# Reading the interface between a minibinder and a STAS domain protein

The target is a STAS domain-containing protein from Bacillales. Its site is largely helical, with loops alongside, and offers both nonpolar and charged side chains.

Target sequence: MGKYALKTDPENRILHIQLEGTFSNEDGLKSIQAYQQIVNPITSSEYSLQIDCRKLNVTAPDVVPLLESCFHMFKSDGFQQVSLALENNPLLKMQLSRLGRKAGLENMLIVPSF

Starting binder, 74 residues: SYFNMKGYSAEEKRIVRAAQRILAKGGDETPASVRVFVKFSRVLRKHARKAGDTETARAAQEEIEYYWEVLRRS

Predicted complex (target, then binder):
């Protein structure tokens, strides 16, 4: 089961997202709805996005289009920086790197931690 | 975990390390890098299948198909 938590830090202009486990399509859709609700009241172009993926499993093929949509949303929302924390998961790193490039997300970094 | 390369052959370890070096630089889709990514994804699919991890094996299969198409177009 995919788990997600979202929190803004307005003082530092950071949106924090934590993802864990294996996401179904239902989990992904719920997380997108939560994202849209938290992003709606902020000026996302003044924020950096930090996503902790260290406990996230590889994305199943049937869920990949939804993950790709997330990267397109991040680009459209105009965050100053998008950082993904990954540790010791090279397939997921390759997957996320490819989807970020495909979405044109040029300000994305994959880091070991924040 | 099979991501720690326990039980991998010497050639499989070399492939994984080559892919990790390319990804540490941000990755790219040059033909040389894409050939490494196809080999890497096949290694991961093999070991995911041995471990009974069907979701990882399917994800690796999708990466194989994507990068093979990149090579076919180049």
């Amino acid at each position: 089961m995919g788990k997600y938590a979202l929190k803004t830090d307005p003082e530092n202009r950071i949106l924090h997202i934590q993802l864990e486990g294996t996401f179904s399509n239902e989990d992904g859709l719920k997380s997108i709805q939560a994202y849209q609700q938290i992003v709606n009241p902020i000026t996302s172009s003044e924020y950096s996005l930090q996503i902790d993926c260290r406990k996230l499993n590889v994305t199943a093929p049937d869920v990949v289009p939804l993950l790709e949509s997330c990267f397109h949303m991040f680009k459209s929302d105009g965050f100053q920086q998008v950082s993904l924390a990954l540790e010791n998961n090279p397939l997921l790193k390759m997957q996320l790197s490819r989807l970020g490039r495909k979405a044109g997300l040029e300000n994305m970094l994959i880091v070991p931690s924040f | 975990s099979y991501f720690n390369m326990k039980g991998y052959s010497a050639e499989e370890k070399r492939i994984v390390r080559a892919a990790q070096r390319i990804l540490a630089k941000g990755g790219d889709e040059t033909p040389a890098s894409v050939r490494v990514f196809v080999k890497f994804s096949r290694v991961l699919r093999k070991h995911a299948r041995k471990a009974g991890d069907t979701e990882t094996a399917r994800a690796a299969q999708e990466e194989i198909e994507y990068y093979w198409e990149v090579l076919r177009r180049s």

All structures and binding outcomes here are computed from modelled interfaces, not measured. Each trial alters the current lead, the best design so far. Substitutions are always in the binder, and target residues are marked as such.

## The helical face and the loop at position 29

Which is predicted to bind more strongly, p.Ala59Tyr + p.Glu63Lys or the starting design? In helix 3, Ala59 rests against target Val58, while Glu63 touches target Met94 and forms a salt bridge with target Arg98.

The starting design is. The variant cannot be placed reliably; crowding at 59 or charge repulsion at 63 could be responsible.

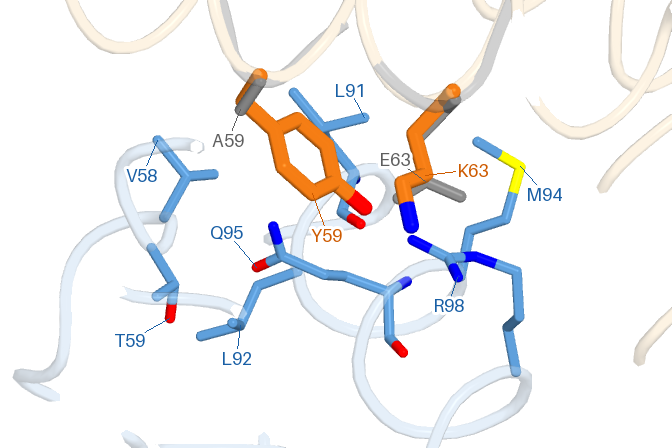
p.Ala59Tyr + p.Glu63Lys overlaid on the earlier pose, with old side chains gray, new ones orange and target residues, including Val58, Met94 and Arg98, blue. These views use one predicted model apiece and draw its polar contacts as dashes; some don't hold up in repeat predictions, and the text doesn't count them.

How does p.Phe37Lys + p.Leu44Arg compare with the current lead? In helix 2, Phe37 meets target Met94 and Leu44 meets target Leu91.

Its predicted affinity falls short. No dependable pose emerges, but placing charges against nonpolar side chains is plausibly costly.

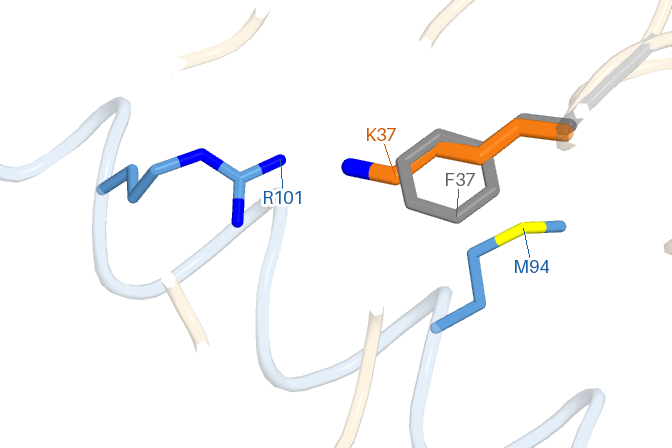
p.Phe37Lys overlaid on the earlier pose, near target Met94 and Arg101.

Would p.Phe40Tyr + p.Ser41Gln leave modelled binding unaffected? Also in helix 2, Phe40 lies against target Pro90 and Met94, and Ser41 grazes the latter.

No, binding is predicted to drop. The geometry is uncertain; the added hydroxyl or the longer glutamine may suit this nonpolar patch poorly.

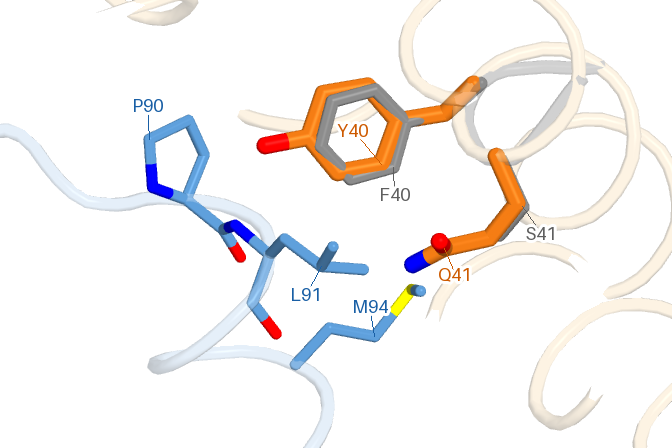
p.Phe40Tyr + p.Ser41Gln overlaid on the earlier pose, near target Pro90, Leu91 and Met94.

Could p.Glu29Gln boost predicted binding? Glu29, in a loop, forms a salt bridge with target Arg101.

No, it is expected to reduce binding, and the pose becomes uncertain. Glutamine is similar in size but neutral, which suggests that the charge matters.

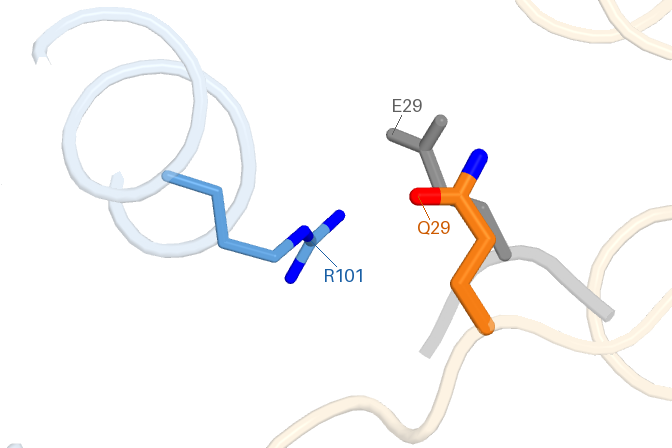
p.Glu29Gln overlaid on the earlier pose, beside target Arg101.

Where should p.Glu29Asp + p.Glu62Asp rank? Glu29 pairs with target Arg101, while Glu62 in helix 3 brushes target Pro61 and Arg98.

It is predicted about level with the current lead, which stays. Asp29 keeps the salt bridge and Asp62 settles against target Pro61, so shorter acids seem adequate.

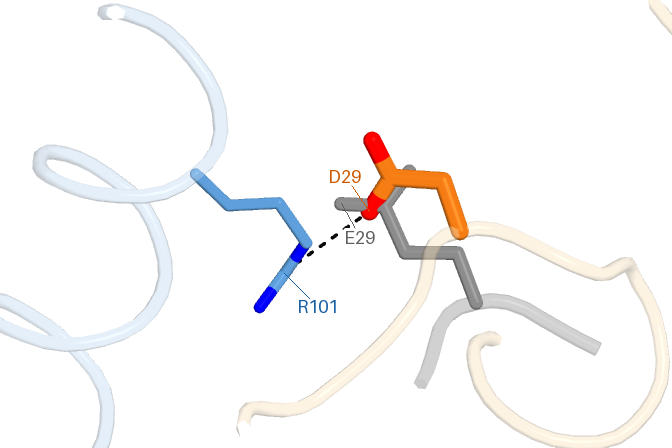
p.Glu29Asp beside target Arg101.

## Helix 3 and the N-terminal region

Does p.Glu55Ala gain or lose predicted affinity? Glu55, in helix 3, only skims target Val58.

Neither, and it is not adopted. Ala55 makes equally little contact, although Phe3 now meets target Asn89. The glutamate apparently contributes little.

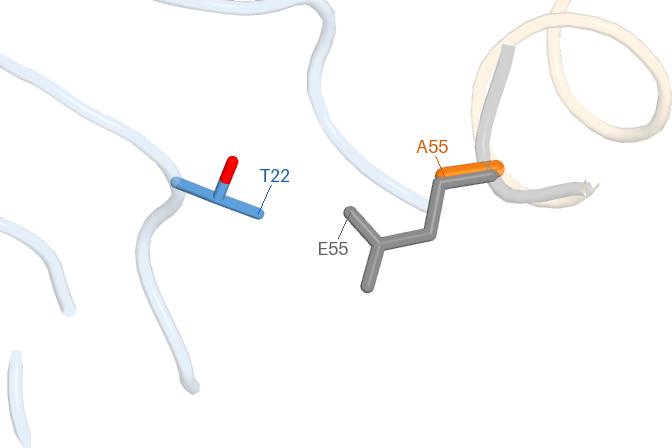
p.Glu55Ala shown with target Thr22.

Which should bind more strongly in the model, p.Tyr2Ser + p.Gln20Leu or the current lead? Tyr2, in the N-terminal loop, has no consistent target partner, and Gln20 in helix 1 hardly reaches target Pro90.

The variant is predicted to be far stronger and becomes the current lead. Leu20 nestles against target Pro90, while Ser2 and the Phe3 backbone hydrogen-bond to target Asn88. The Gly27 backbone bonds to target Arg101, and Thr56 leaves target Val58. Better nonpolar contact and an anchored loop may both help, but their shares cannot be separated.

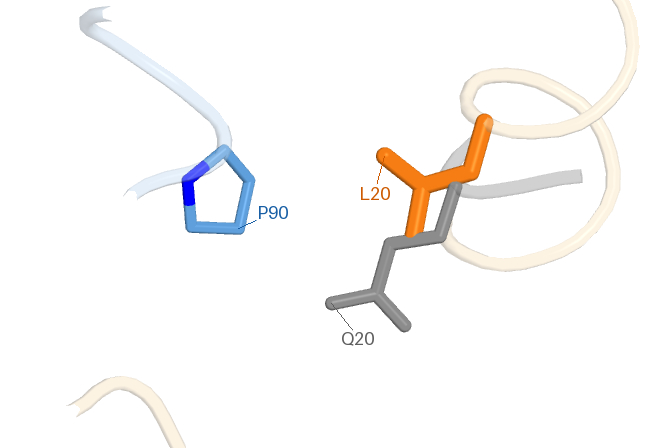
p.Gln20Leu beside target Pro90.

How does p.Tyr67Asp measure up to this new lead? Tyr67, in helix 3, lies across target Met94 and Arg98.

Its predicted affinity falls far short. Asp67 and Glu29 both form salt bridges with target Arg98, but position 67 loses target Met94. Added charge pairs apparently cannot replace the ring's broad contact.

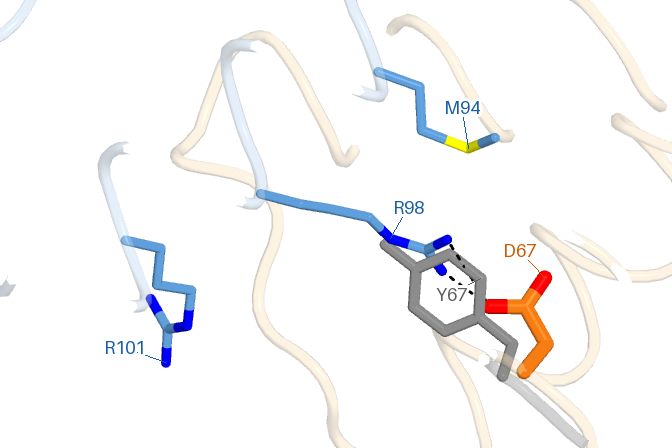
p.Tyr67Asp with target Met94, Arg98 and Arg101.

Is modelled binding indifferent to p.Ser2Trp + p.Ala59Trp? Ser2 hydrogen-bonds to target Asn88, and Ala59 touches target Val58.

No, predicted binding drops sharply, with no trustworthy pose. Both trials with a large ring at 59 fare badly, suggesting limited room, though neither isolates that position.

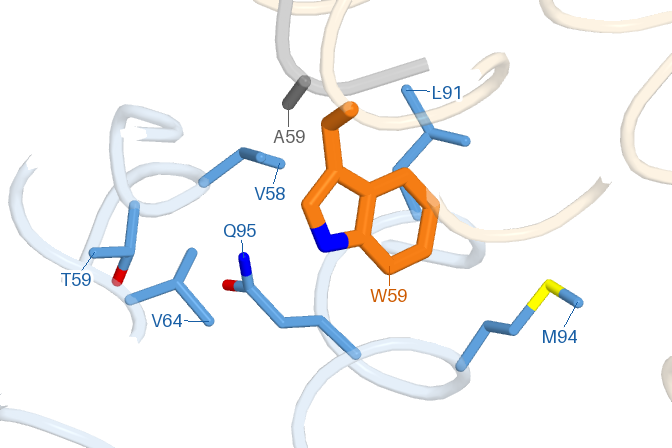
p.Ala59Trp among target residues including Val58, Leu91 and Gln95.

Might p.Glu55Leu strengthen predicted binding? Glu55 still makes only glancing contact with target Val58.

Yes, the predicted gain is large, and this becomes the current lead. Leu55 presses against target Val58 and Ala60, and a backbone hydrogen bond from Gly26 to target Ser97 replaces that from Gly27 to target Arg101. Since alanine changed little, the benefit probably comes from leucine's nonpolar reach more than from removing the charge.

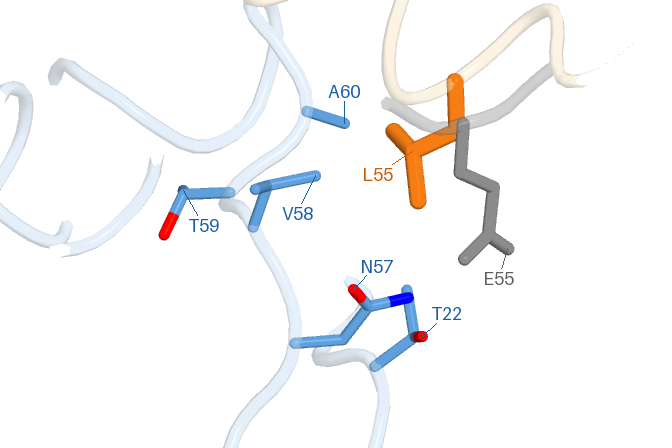
p.Glu55Leu with target residues including Val58 and Ala60.

## The loops and their partners

How should p.Phe3Gln + p.Ala24Ser be ranked? Phe3 contacts target Asn88 and Pro90, bonding to the former through its backbone. Ala24, in helix 1, grazes target Lys93.

The prediction puts it about level, so the current lead stays. Gln3 has no lasting contact and the Gly26 bond disappears, but Ser24 hydrogen-bonds to target Lys93. That gain may offset the losses, or all may be minor.

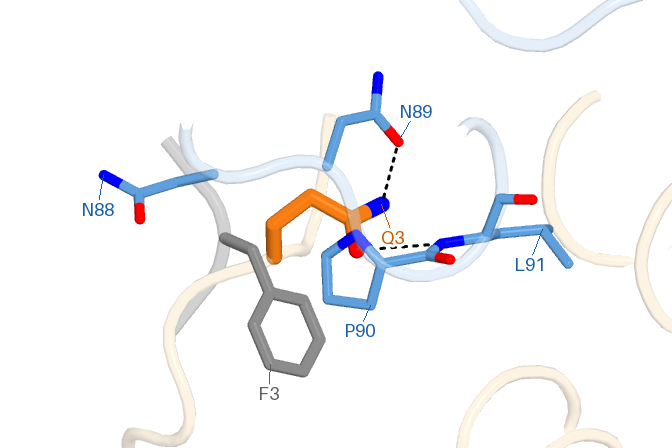
p.Phe3Gln with target Asn88, Asn89, Pro90 and Leu91.

Is predicted affinity gained or lost with p.Ala24Leu + p.Glu29Lys? Ala24 scarcely meets target Lys93, whereas Glu29 lies against target Arg101 and pairs with its charge.

The model predicts a loss. Leu24 adds little contact, Lys29 only brushes target Arg101, and Gly26 and Tyr67 lose hydrogen bonds. As with glutamine at 29, the missing acid is a likely cause.

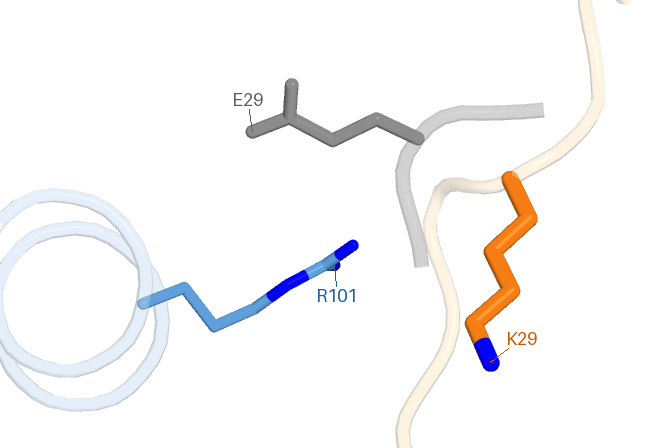
p.Glu29Lys beside target Arg101.

Which does the model favor, p.Phe3His + p.Leu55Asp or the current lead? Phe3 engages target Asn88 and Pro90, and Leu55 covers target Val58 and Ala60.

The current lead is predicted to bind far more strongly, and the variant finds no reliable pose. Returning an acid to 55 probably forfeits leucine's benefit, though histidine may contribute.

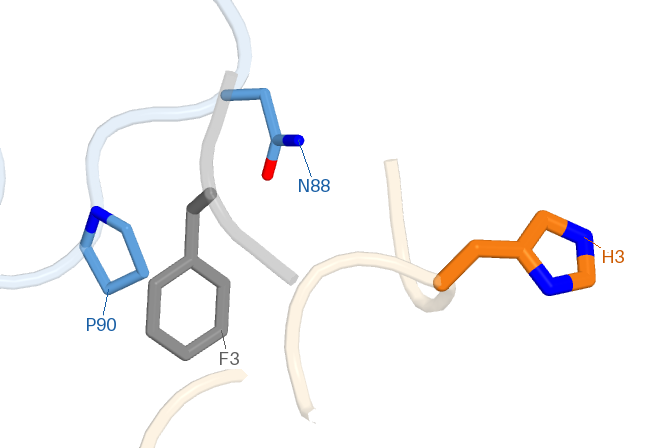
p.Phe3His overlaid on the earlier pose, near target Asn88 and Pro90.

## Along helix 3 and around the site

How does p.Arg58Trp + p.Ala60Ile compare? In helix 3, Arg58 touches target Pro61 and forms a salt bridge with target Asp62. The binder's Ala60 just reaches target Leu91.

Its predicted affinity falls short of the current lead's. Trp58 spreads over target Ala60, Pro61 and Asp62, and Ile60 meets target Leu91. However, the salt bridge goes, Leu55 leaves target Val58 and Glu62 leaves target Val64, which may outweigh the new contacts.

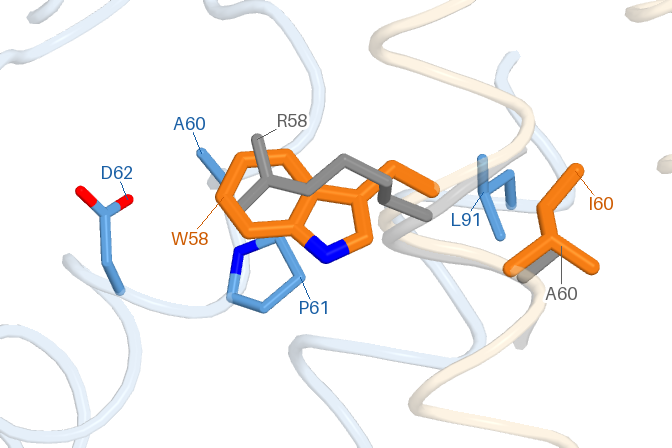
p.Arg58Trp + p.Ala60Ile with target Ala60, Pro61, Asp62 and Leu91.

Would p.Ser1Met + p.Glu62Asp leave predicted binding unchanged? The terminal Ser1 skims target Asn88. Glu62 touches target Pro61 and Val64 and pairs with target Arg98.

Yes, the prediction is essentially unchanged, and the current lead stays. Met1 only brushes target Glu87 and Asn88. The binder's Asp62 loses target Val64 but keeps its other partners, which seems sufficient.

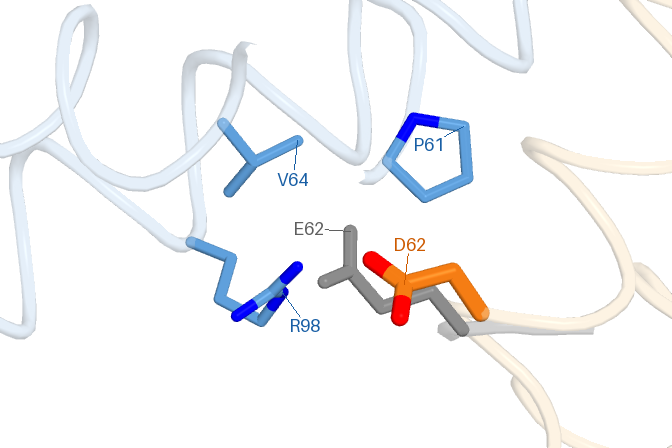
p.Glu62Asp with target Pro61, Val64 and Arg98.

Could p.Glu63Tyr + p.Tyr66Trp improve modelled binding? Both helix 3 residues contact target Arg98; Glu63 forms a salt bridge with it and also touches target Met94.

No, a large reduction is predicted. Tyr63 meets target Met94, Gln95 and Arg98, and Trp66 stays against that arginine, which now pairs with Glu29. Ala59 loses target Val58, and Glu62 loses target Val64. Removing the acid at 63, or wedging in larger rings, may disturb the fit.

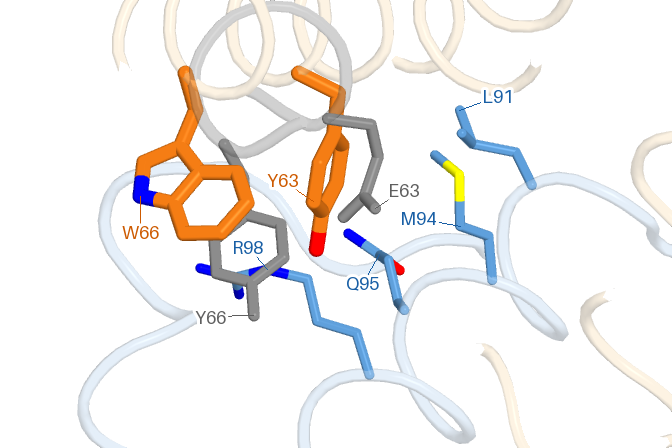
p.Glu63Tyr + p.Tyr66Trp with target Leu91, Met94, Gln95 and Arg98.

Where does p.Leu44Met + p.Glu62Gln rank? Leu44 rests on target Leu91, while Glu62 contacts target Pro61 and Val64 and pairs with target Arg98.

It ranks above the current lead in predicted binding and replaces it. Met44 keeps target Leu91, now joined by the binder's Phe40 and Ala60. Gln62 retains both nonpolar partners without the salt bridge. A closer fit around target Leu91 may explain the gain, though neither substitution is tested alone.

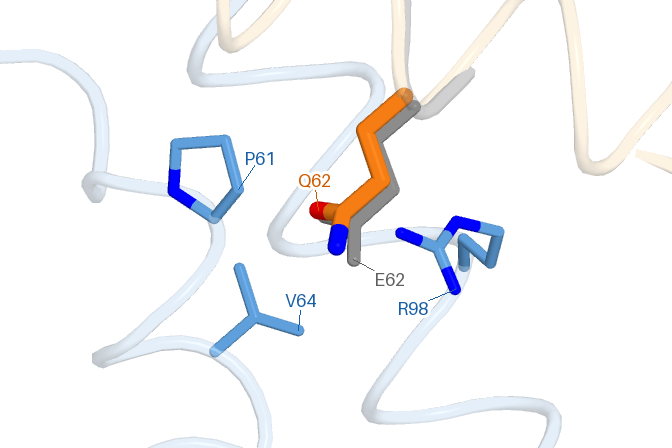
p.Glu62Gln with target Pro61, Val64 and Arg98.

Does p.Leu20Val + p.Glu29Asp raise or lower predicted affinity? Leu20 sits against target Pro90, and Glu29 pairs with target Arg101.

Neither, so the current lead stays. Val20 hardly reaches target Pro90 and the binder's Ala60 leaves target Leu91, but Asp29 keeps the salt bridge and Gly26 regains its bond to target Ser97. These changes may roughly cancel.

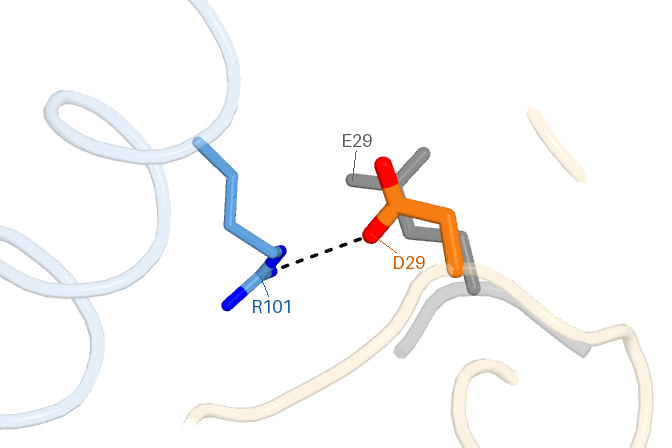
p.Glu29Asp next to target Arg101.

## The interface as a whole

The best design carries p.Tyr2Ser + p.Gln20Leu + p.Leu44Met + p.Glu55Leu + p.Glu62Gln. It has a confidently modelled interface and is predicted to bind far better than the start.

Final sequence: SSFNMKGYSAEEKRIVRAALRILAKGGDETPASVRVFVKFSRVMRKHARKAGDTLTARAAQQEIEYYWEVLRRS

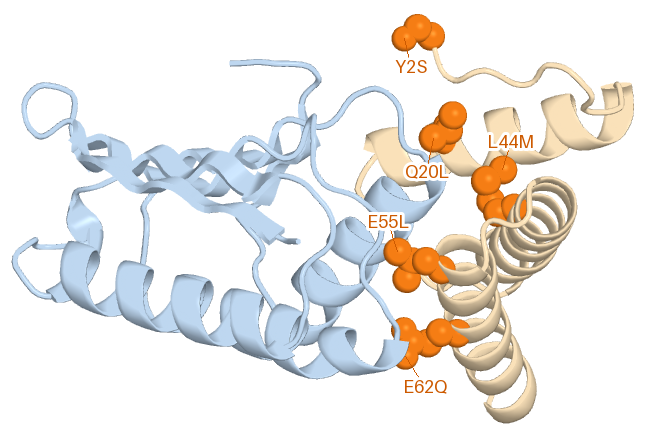
The final complex, with the target pale blue, the binder pale orange and side chains that differ from the start as orange spheres.

The predictions favor nonpolar cover for target Pro90, Leu91 and Met94, supplied by Leu20, Leu23, Phe37, Phe40 and Met44. Single substitutions give the clearest guidance: leucine at 55 against target Val58 and Ala60, tyrosine over aspartate at 67, and an acid at 29 facing target Arg101.

Paired substitutions suggest, less firmly, serine at 2 for target Asn88, arginine at 58 for target Asp62, a small residue at 59, and glutamate at 63 with tyrosine at 66 for target Arg98. Positions 1, 3, 20, 24 and 62 tolerate some variation. The predictions disfavor charges against the nonpolar patches, loss of the acids at 29 and 63, and bulkier rings along helix 3, even where these make new contacts.